Researcher: Which surface of the target does this nanobody cover? The target is an ArnR1-like winged helix-turn-helix domain-containing protein from a Candidatus Bathyarchaeota archaeon.

Target sequence: MVPKKMKRRSKLEIYLDILEAVSKTGKLTHIGNMANLSWKDAVKHLEFLKNKGFVETVKTGNGREEYKLTQKGYEALETLQKITDALAPKLTY

Starting nanobody: QVQLVESGGGLVQPGGSLRLSCAASGFSLRYASTAWFRQAPGKEREGVSWLRAADDTLTYVDSVKDRFTISRHNANNTVYLQMNMLKPEDTAIYYCAAVYTHEEVREPSEFAYWGQGTQVTVSS

The predicted pose of the binder on its target:
């Protein structure tokens, strides 16, 4: 069986994975896990995306800070996902 | 620039079925939490069904559970409400609503985008 991961992701692939993770959860540890990133790398990339206006932080009802996508972030996620889908090899069907 | 348009309402006899559609333009429902609300004459708008964007969890108010089904079809950017075993009590204007969030949302004030509504009348 061929190993599942043979090659490092491009930065755009990493940002797609992070944006998608943030669309599902605001918790840093969950984002890192879903995007297959160390805590340190997840924070670094999230701060970059925050500075670009794709991500923001919010306080939850229990006082924790969590991440969420901005409107611009949702638009970027949608665009990257459409491009990735269009370029993916045909799977089943 | 963002628009939701409901359709599929009408007059139906008790026990009948209708399928409501909510077509979105100007944004994608793939990443949006969506919901159906309804408002009967003289009553407050109430939630009927919710589809959470983060995990595709479906939730229903007890009075419609097992009779109504919410679904999302990304290919045509539309959310549906299949309504079976309709009762006179289901008579209302039905509204589609959406919001970009991964949080669970329930109340009308938590939704950013709204349709104009479609009338459903269940009468003999």
């Amino acid at each position: 069986m061929v190993p599942k991961k043979m090659k490092r992701r491009s930065k755009l692939e990493i940002y797609l994975d992070i944006l998608e993770a943030v669309s599902k959860t605001g918790k840093l540890t969950h984002i890192g896990n879903m995007a297959n990133l160390s805590w340190k790398d997840a924070v670094k990339h999230l701060e970059f995306l925050k500075n670009k206006g794709f991500v923001e932080t919010v306080k939850t009802g229990n006082g924790r800070e969590e991440y969420k996508l901005t409107q611009k972030g949702y638009e970027a996620l949608e665009t990257l996902q459409k491009i990735t889908d269009a370029l993916a090899p045909k799977l089943t069907y | 620039q963002v628009q939701l348009v409901e359709s599929g309402g009408g007059l139906v006899q008790p026990g009948g079925s209708l399928r409501l559609s909510c077509a979105a333009s100007g944004f994608s429902l793939r990443y949006a939490s969506t919901a159906w609300f309804r408002q009967a004459p003289g009553k407050e708008r109430e939630g009927v069904s919710w589809l959470r964007a983060a995990d595709d969890t479906l939730t229903y108010v007890d009075s419609v559970k097992d009779r109504f089904t919410i679904s999302r079809h990304n290919a045509n950017n539309t959310v549906y409400l299949q309504m079976n075993m309709l009762k006179p009590e289901d008579t209302a204007i039905y509204y589609c609503a959406a919001v970009y969030t991964h949080e669970e949302v329930r109340e009308p004030s938590e939704f950013a985008y709204w349709g104009q509504g479609t009338q459903v009348t269940v009468s003999s």

Modeller: It covers a mostly helical face, from around Ser23 to Thr25 across to the helix running from Gln71 to Asp85. The binder meets the first patch with Ala54 in CDR2 and His102 in CDR3, and the helix with Ser28, Arg30 and Tyr31 in CDR1 and Tyr100 in CDR3. Numbering is sequential along each chain, with no antibody scheme. All structures and mutation effects here come from computer prediction, not measurement. Each candidate is compared with the baseline, the best design so far.

Researcher: What does lysine in place of Tyr113, in CDR3, do?

Modeller: Predicted binding is essentially unchanged. The tyrosine only grazes the target's Gln71 and the lysine makes no lasting contact, so little seems to be at stake. The baseline keeps its tyrosine.

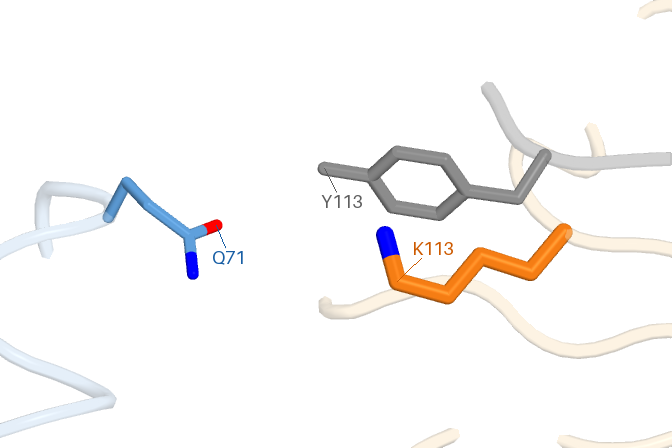
Lysine in place of Tyr113 near Gln71, with the old side chain gray, the new one orange and target residues blue. Here and below, any dashes link polar atoms that lie close in one sampled model; some don't hold up in repeat predictions, and the text doesn't count them.

Researcher: And aspartate in place of Tyr31, with histidine in place of Tyr100?

Modeller: That candidate is far less likely to bind, by the model, which cannot place it reliably. Tyr31 rests against the target's Tyr74 and Leu77, and Tyr100 against Gln71 and Tyr74. Smaller, more polar side chains probably cover this partly hydrophobic patch poorly, though either mutation could be responsible.

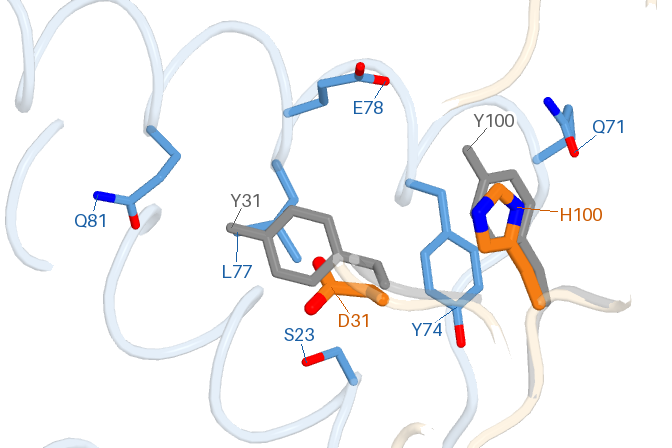
Aspartate in place of Tyr31 and histidine in place of Tyr100, laid onto the baseline pose near the target's Gln71, Tyr74 and Leu77.

Researcher: What about threonine in place of Ser28 and serine in place of Thr101?

Modeller: Predicted binding stays about level. Thr28 keeps serine's contact with the target's Glu78 and adds a hydrogen bond, while residue 101 brushes Tyr74 either way. An extra modelled hydrogen bond need not bring a gain, and neither mutation is kept.

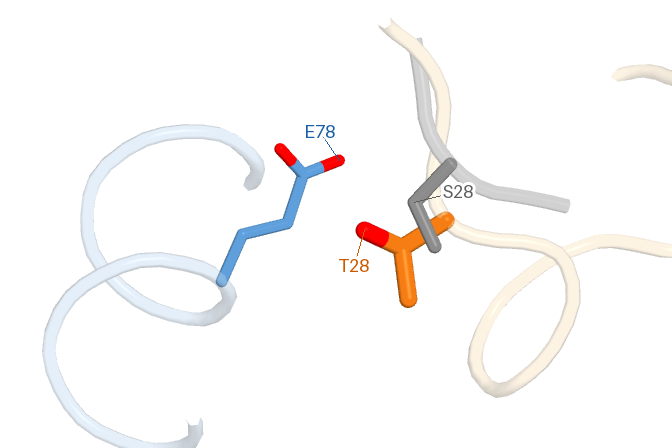
Threonine in place of Ser28, beside the target's Glu78.

Researcher: Suppose we have lysine in place of Ala54 and glutamine in place of Tyr113.

Modeller: The pair is predicted to bind more weakly, and its position on the target becomes uncertain. Ala54 sits against the target's Lys24, where another lysine could bring crowding and charge repulsion. That makes it the likelier cause, since Tyr113 hardly reaches Gln71, but the two are not separated here.

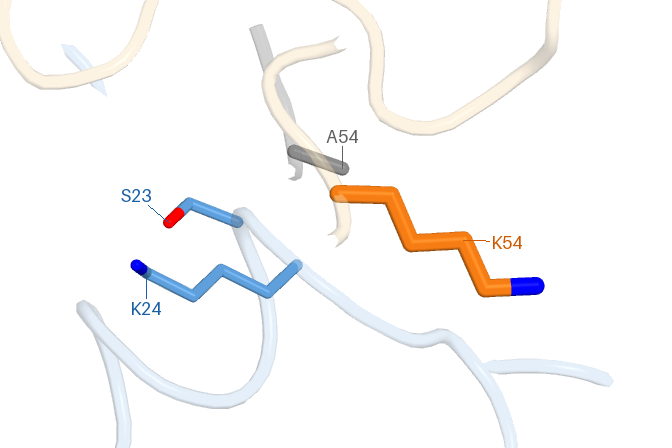
Lysine in place of Ala54, near the target's Ser23 and Lys24.

Researcher: How does glycine in place of Tyr31 fare, with aspartate in place of Tyr113?

Modeller: Predicted binding is sharply reduced, and no dependable pose emerges. Glycine removes the ring that covers the target's Tyr74 and Leu77, and may loosen CDR1. Both candidates lacking Tyr31 do badly, which suggests the ring matters, although each carries a second mutation.

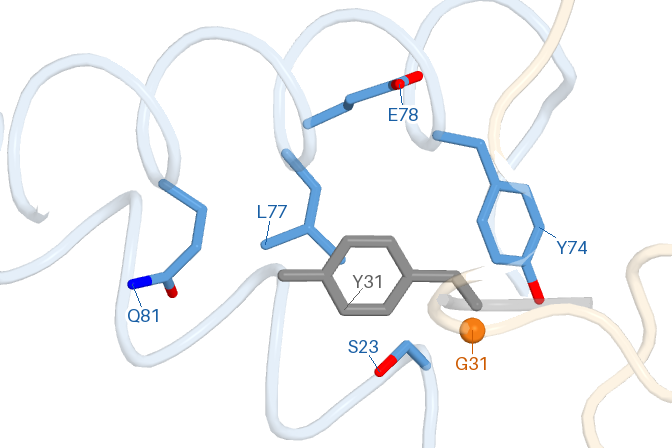
Glycine in place of Tyr31, laid onto the baseline pose near the target's Tyr74 and Leu77.

Researcher: Take serine in place of Tyr100 and asparagine in place of His102.

Modeller: Predicted binding is much weaker, with no trustworthy placement. The baseline's Tyr100 lies against Gln71 and Tyr74, while its His102 touches Ser23, Lys24 and Thr25 and hydrogen-bonds to the target backbone at Tyr67. Two CDR3 contact residues shrink at once, so the loss cannot be assigned to one.

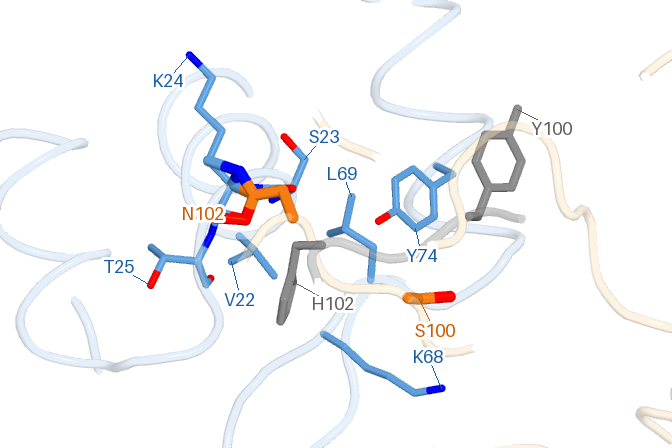
Serine in place of Tyr100 and asparagine in place of His102, near the target's Ser23, Lys24, Thr25 and Tyr74.

Researcher: What happens with arginine in place of Glu103, in CDR3?

Modeller: The nanobody becomes far less likely to bind, by the model, and its pose is unresolved. Glu103 has no steady partner on the target, so lost contacts do not explain this. The charge reversal may be unfavorable near a target surface that carries lysines.

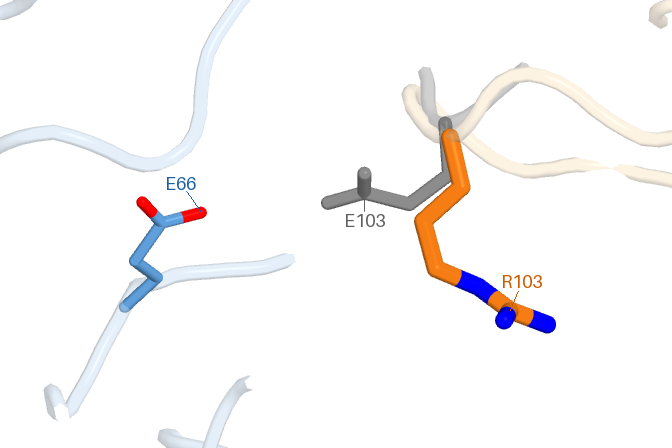
Arginine in place of Glu103, laid onto the baseline pose near the target's Glu66.

Researcher: And lysine in place of Arg30?

Modeller: There is no real change in predicted binding. Arg30 leans on the target's Gln81 and forms a salt bridge with Asp85, whereas lysine only skims Glu20 and Gln81. That bridge appears dispensable, at least while the positive charge remains. The baseline retains arginine.

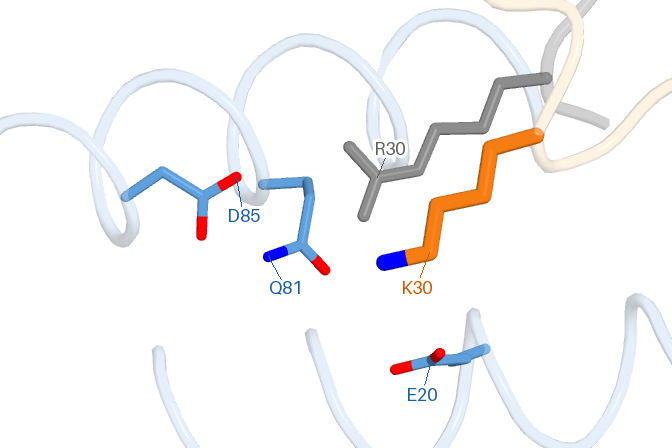
Lysine in place of Arg30, with the target's Glu20, Gln81 and Asp85.

Researcher: What of tyrosine in place of Ala54, plus lysine in place of Glu103?

Modeller: Predicted binding falls steeply, and the model finds no convincing arrangement. A large ring may not fit where alanine meets the target's Lys24. But residue 103 also turns positive again, and arginine there does comparable harm alone, so the tyrosine's share is unknown.

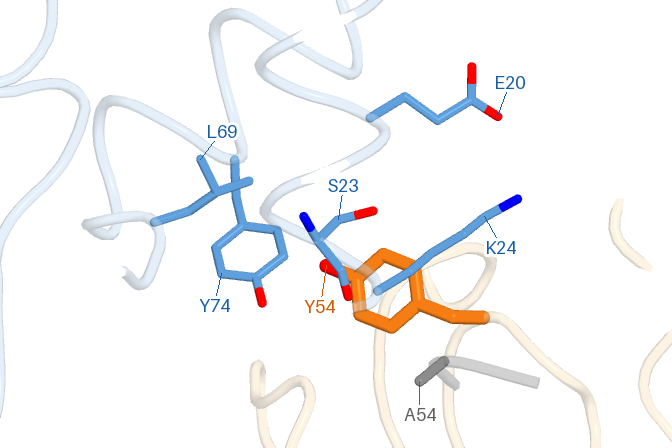
Tyrosine in place of Ala54, laid onto the baseline pose near the target's Ser23 and Lys24.

Researcher: How about arginine in place of Tyr100?

Modeller: Predicted binding is improved. Arginine still lies along the target's Tyr74, now hydrogen-bonds to Gln71 and forms a salt bridge with Glu78. The binder's His102 also gains contact with Lys68. Arginine's length and flat, charged tip seem to preserve the packing while reaching an acidic partner. This candidate becomes the baseline.

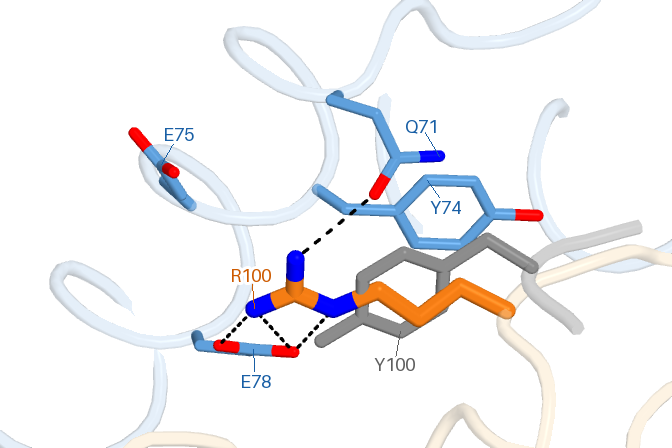
Arginine in place of Tyr100, with the target's Gln71, Tyr74 and Glu78.

Researcher: From there, what about aspartate in place of Ser28 and valine in place of His102?

Modeller: This one is predicted to bind much more weakly, without a reliable pose. Aspartate puts a negative charge beside the target's Glu78. Valine's side chain cannot replace the hydrogen bond that His102 now makes to the Val22 backbone, and may suit Ser23, Lys24, Thr25 and Lys68 poorly. Either could account for the drop.

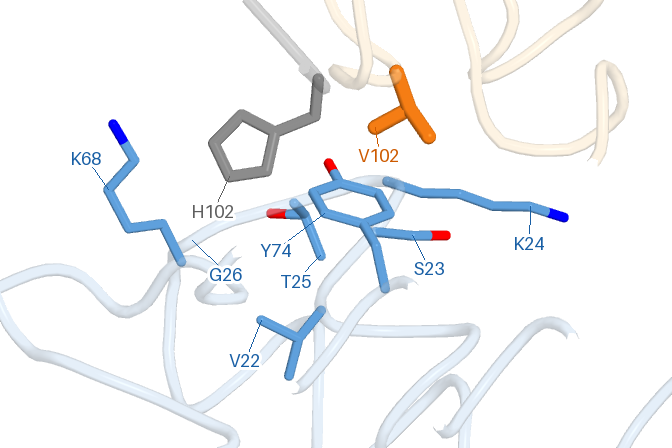
Valine in place of His102, laid onto the baseline pose near the target's Val22 to Gly26 and Lys68.

Researcher: And glutamine in place of Ala54?

Modeller: Predicted binding is weaker. Glutamine touches the target's Lys24 just as alanine does, so the contacts offer no clear reason. With no charge added, extra bulk is a plausible cost. Alanine stays.

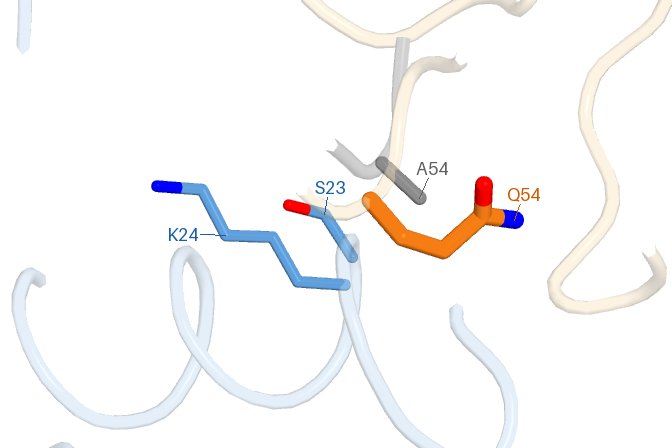
Glutamine in place of Ala54, beside the target's Ser23 and Lys24.

Researcher: What do valine in place of Phe27, in CDR1, and aspartate in place of Glu103 do?

Modeller: Together they make the nanobody more likely to bind, by the model. Asp103 forms a salt bridge with the target's Lys68, which the longer glutamate does not hold. Residue 27 only grazes Glu78 in either form, but the neighboring Ser28 gains a backbone hydrogen bond to it. Either mutation may contribute, and both enter the baseline.

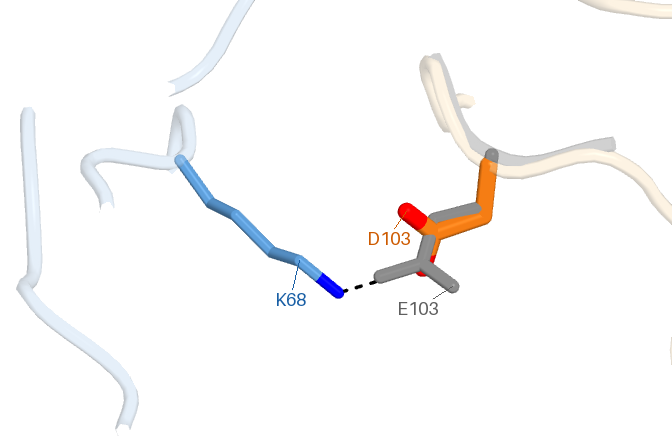
Aspartate in place of Glu103, with the target's Lys68.

Researcher: Then tyrosine in place of Val27, with serine in place of Ala54?

Modeller: Predicted binding is greatly reduced. The mutated residues keep their contacts, faintly with Glu78 and directly with Lys24, respectively. Elsewhere, Ser28 loses its backbone bond to Glu78, Tyr31 trades contact with Gln81 for Glu78, and Arg100 no longer rests against Gln71. The interface seems to shift, though which mutation moves it is unclear.

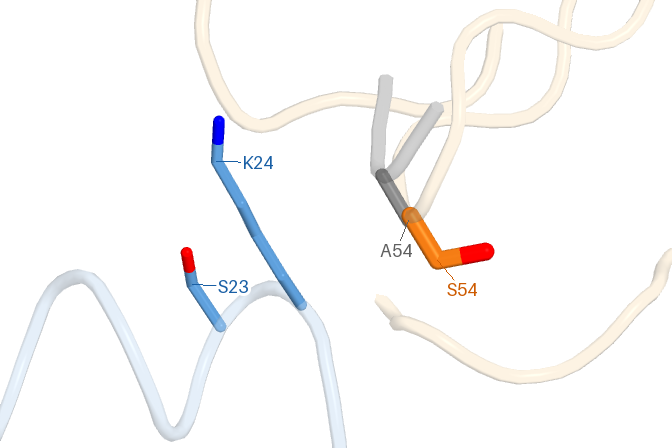
Serine in place of Ala54, near the target's Ser23 and Lys24.

Researcher: What does tyrosine in place of Asp103 give?

Modeller: Much weaker predicted binding, and no pose the model trusts. A bulky neutral ring cannot make the salt bridge to the target's Lys68. Along with the arginine and lysine results, this suggests that position 103 favors an acid.

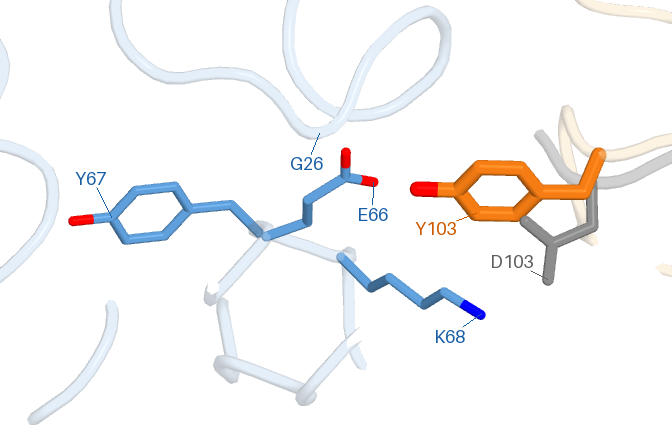
Tyrosine in place of Asp103, laid onto the baseline pose near the target's Glu66, Tyr67 and Lys68.

Researcher: Consider asparagine in place of His102, with arginine in place of Glu107, both in CDR3.

Modeller: That candidate is predicted to bind more tightly. Histidine's packing against Ser23 through Gly26 and Lys68 gives way to hydrogen bonds: Asn102 bonds to the Val22 backbone, to Lys68 and, through its own backbone, to Tyr74. Tyr31 gains a bond to Glu20 and Arg100 a backbone bond to Gln71, while Thr101 loses its backbone bond to Tyr74. Residue 107 has no steady contact in either form, though its charge could matter, so the credit stays with the pair. Both join the baseline. The earlier loss with Asn102 may therefore reflect the accompanying Ser100 or the different background.

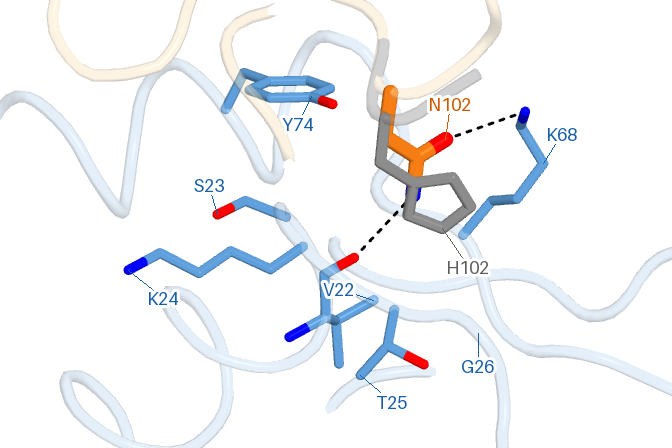
Asparagine in place of His102, with the target's Val22 to Gly26, Lys68 and Tyr74.

Researcher: And alanine in place of Arg100?

Modeller: Predicted binding drops heavily, leaving the pose in doubt. A methyl group can neither span the target's Gln71 and Tyr74 nor bridge to Glu78. This single mutation supports the idea that position 100 needs reach, consistent with the serine and histidine candidates.

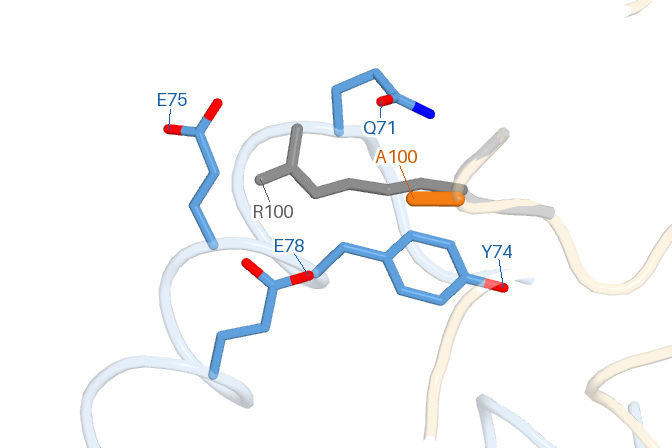
Alanine in place of Arg100, laid onto the baseline pose near the target's Gln71, Tyr74 and Glu78.

Researcher: What about lysine in place of Ala54 on its own?

Modeller: It is less likely to bind, by the model. Lysine still touches the target's Lys24, and the design even gains a salt bridge from Arg30 to Glu20 and a hydrogen bond from Asn102 to the Ser23 backbone. Repulsion may outweigh these, but neutral glutamine also loses ground, so size may matter too. The baseline stands.

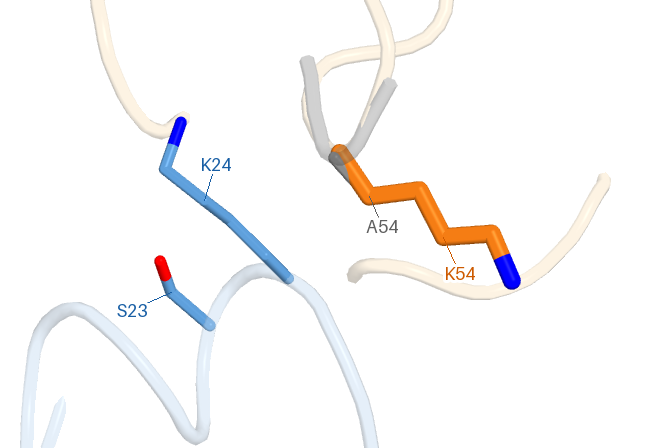
Lysine in place of Ala54, beside the target's Ser23 and Lys24.

Researcher: Which design comes out best overall?

Modeller: The one carrying Val27, Arg100, Asn102, Asp103 and Arg107. Its predicted binding is far stronger than the starting nanobody's, and its interface is modelled with confidence.

Final sequence: QVQLVESGGGLVQPGGSLRLSCAASGVSLRYASTAWFRQAPGKEREGVSWLRAADDTLTYVDSVKDRFTISRHNANNTVYLQMNMLKPEDTAIYYCAAVRTNDEVRRPSEFAYWGQGTQVTVSS

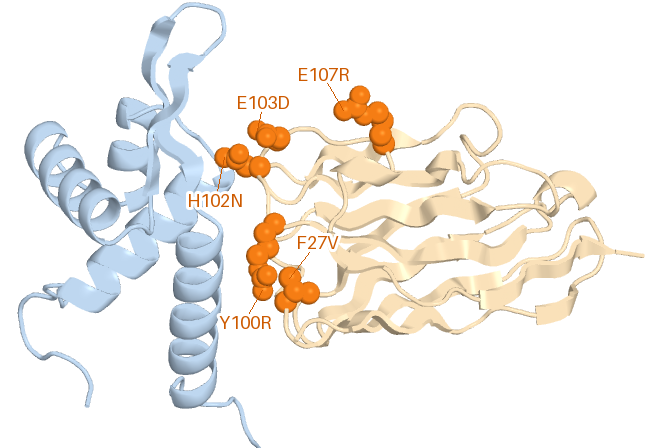
The whole final complex, with the target pale blue, the binder pale orange and side chains that differ from the start as orange spheres.

Researcher: So what does this target want from a binder?

Modeller: The predictions favor a CDR3 that complements the target's charges: a long, positive arginine at 100 that lies along Tyr74 and reaches Glu78, and a short acid at 103 facing Lys68. Between them, they favor a hydrogen-bonding side chain at 102, with asparagine in the best design. The evidence for Asp103 and Asn102 is shared with Val27 and Arg107, respectively.

In CDR1, they support keeping Tyr31, which in the final model covers the target's Tyr74 and Leu77 and hydrogen-bonds to Glu20 and Gln81. Position 28 accepts serine or threonine, and position 30 arginine or lysine. In CDR2, no replacement tried matches alanine at 54, against Lys24.

They argue against a short side chain at 100, a positive or aromatic one at 103, and a longer one at 54. Less certainly, because those mutations come in pairs, they disfavor removing the ring at 31, an acid at 28 beside Glu78, and valine at 102.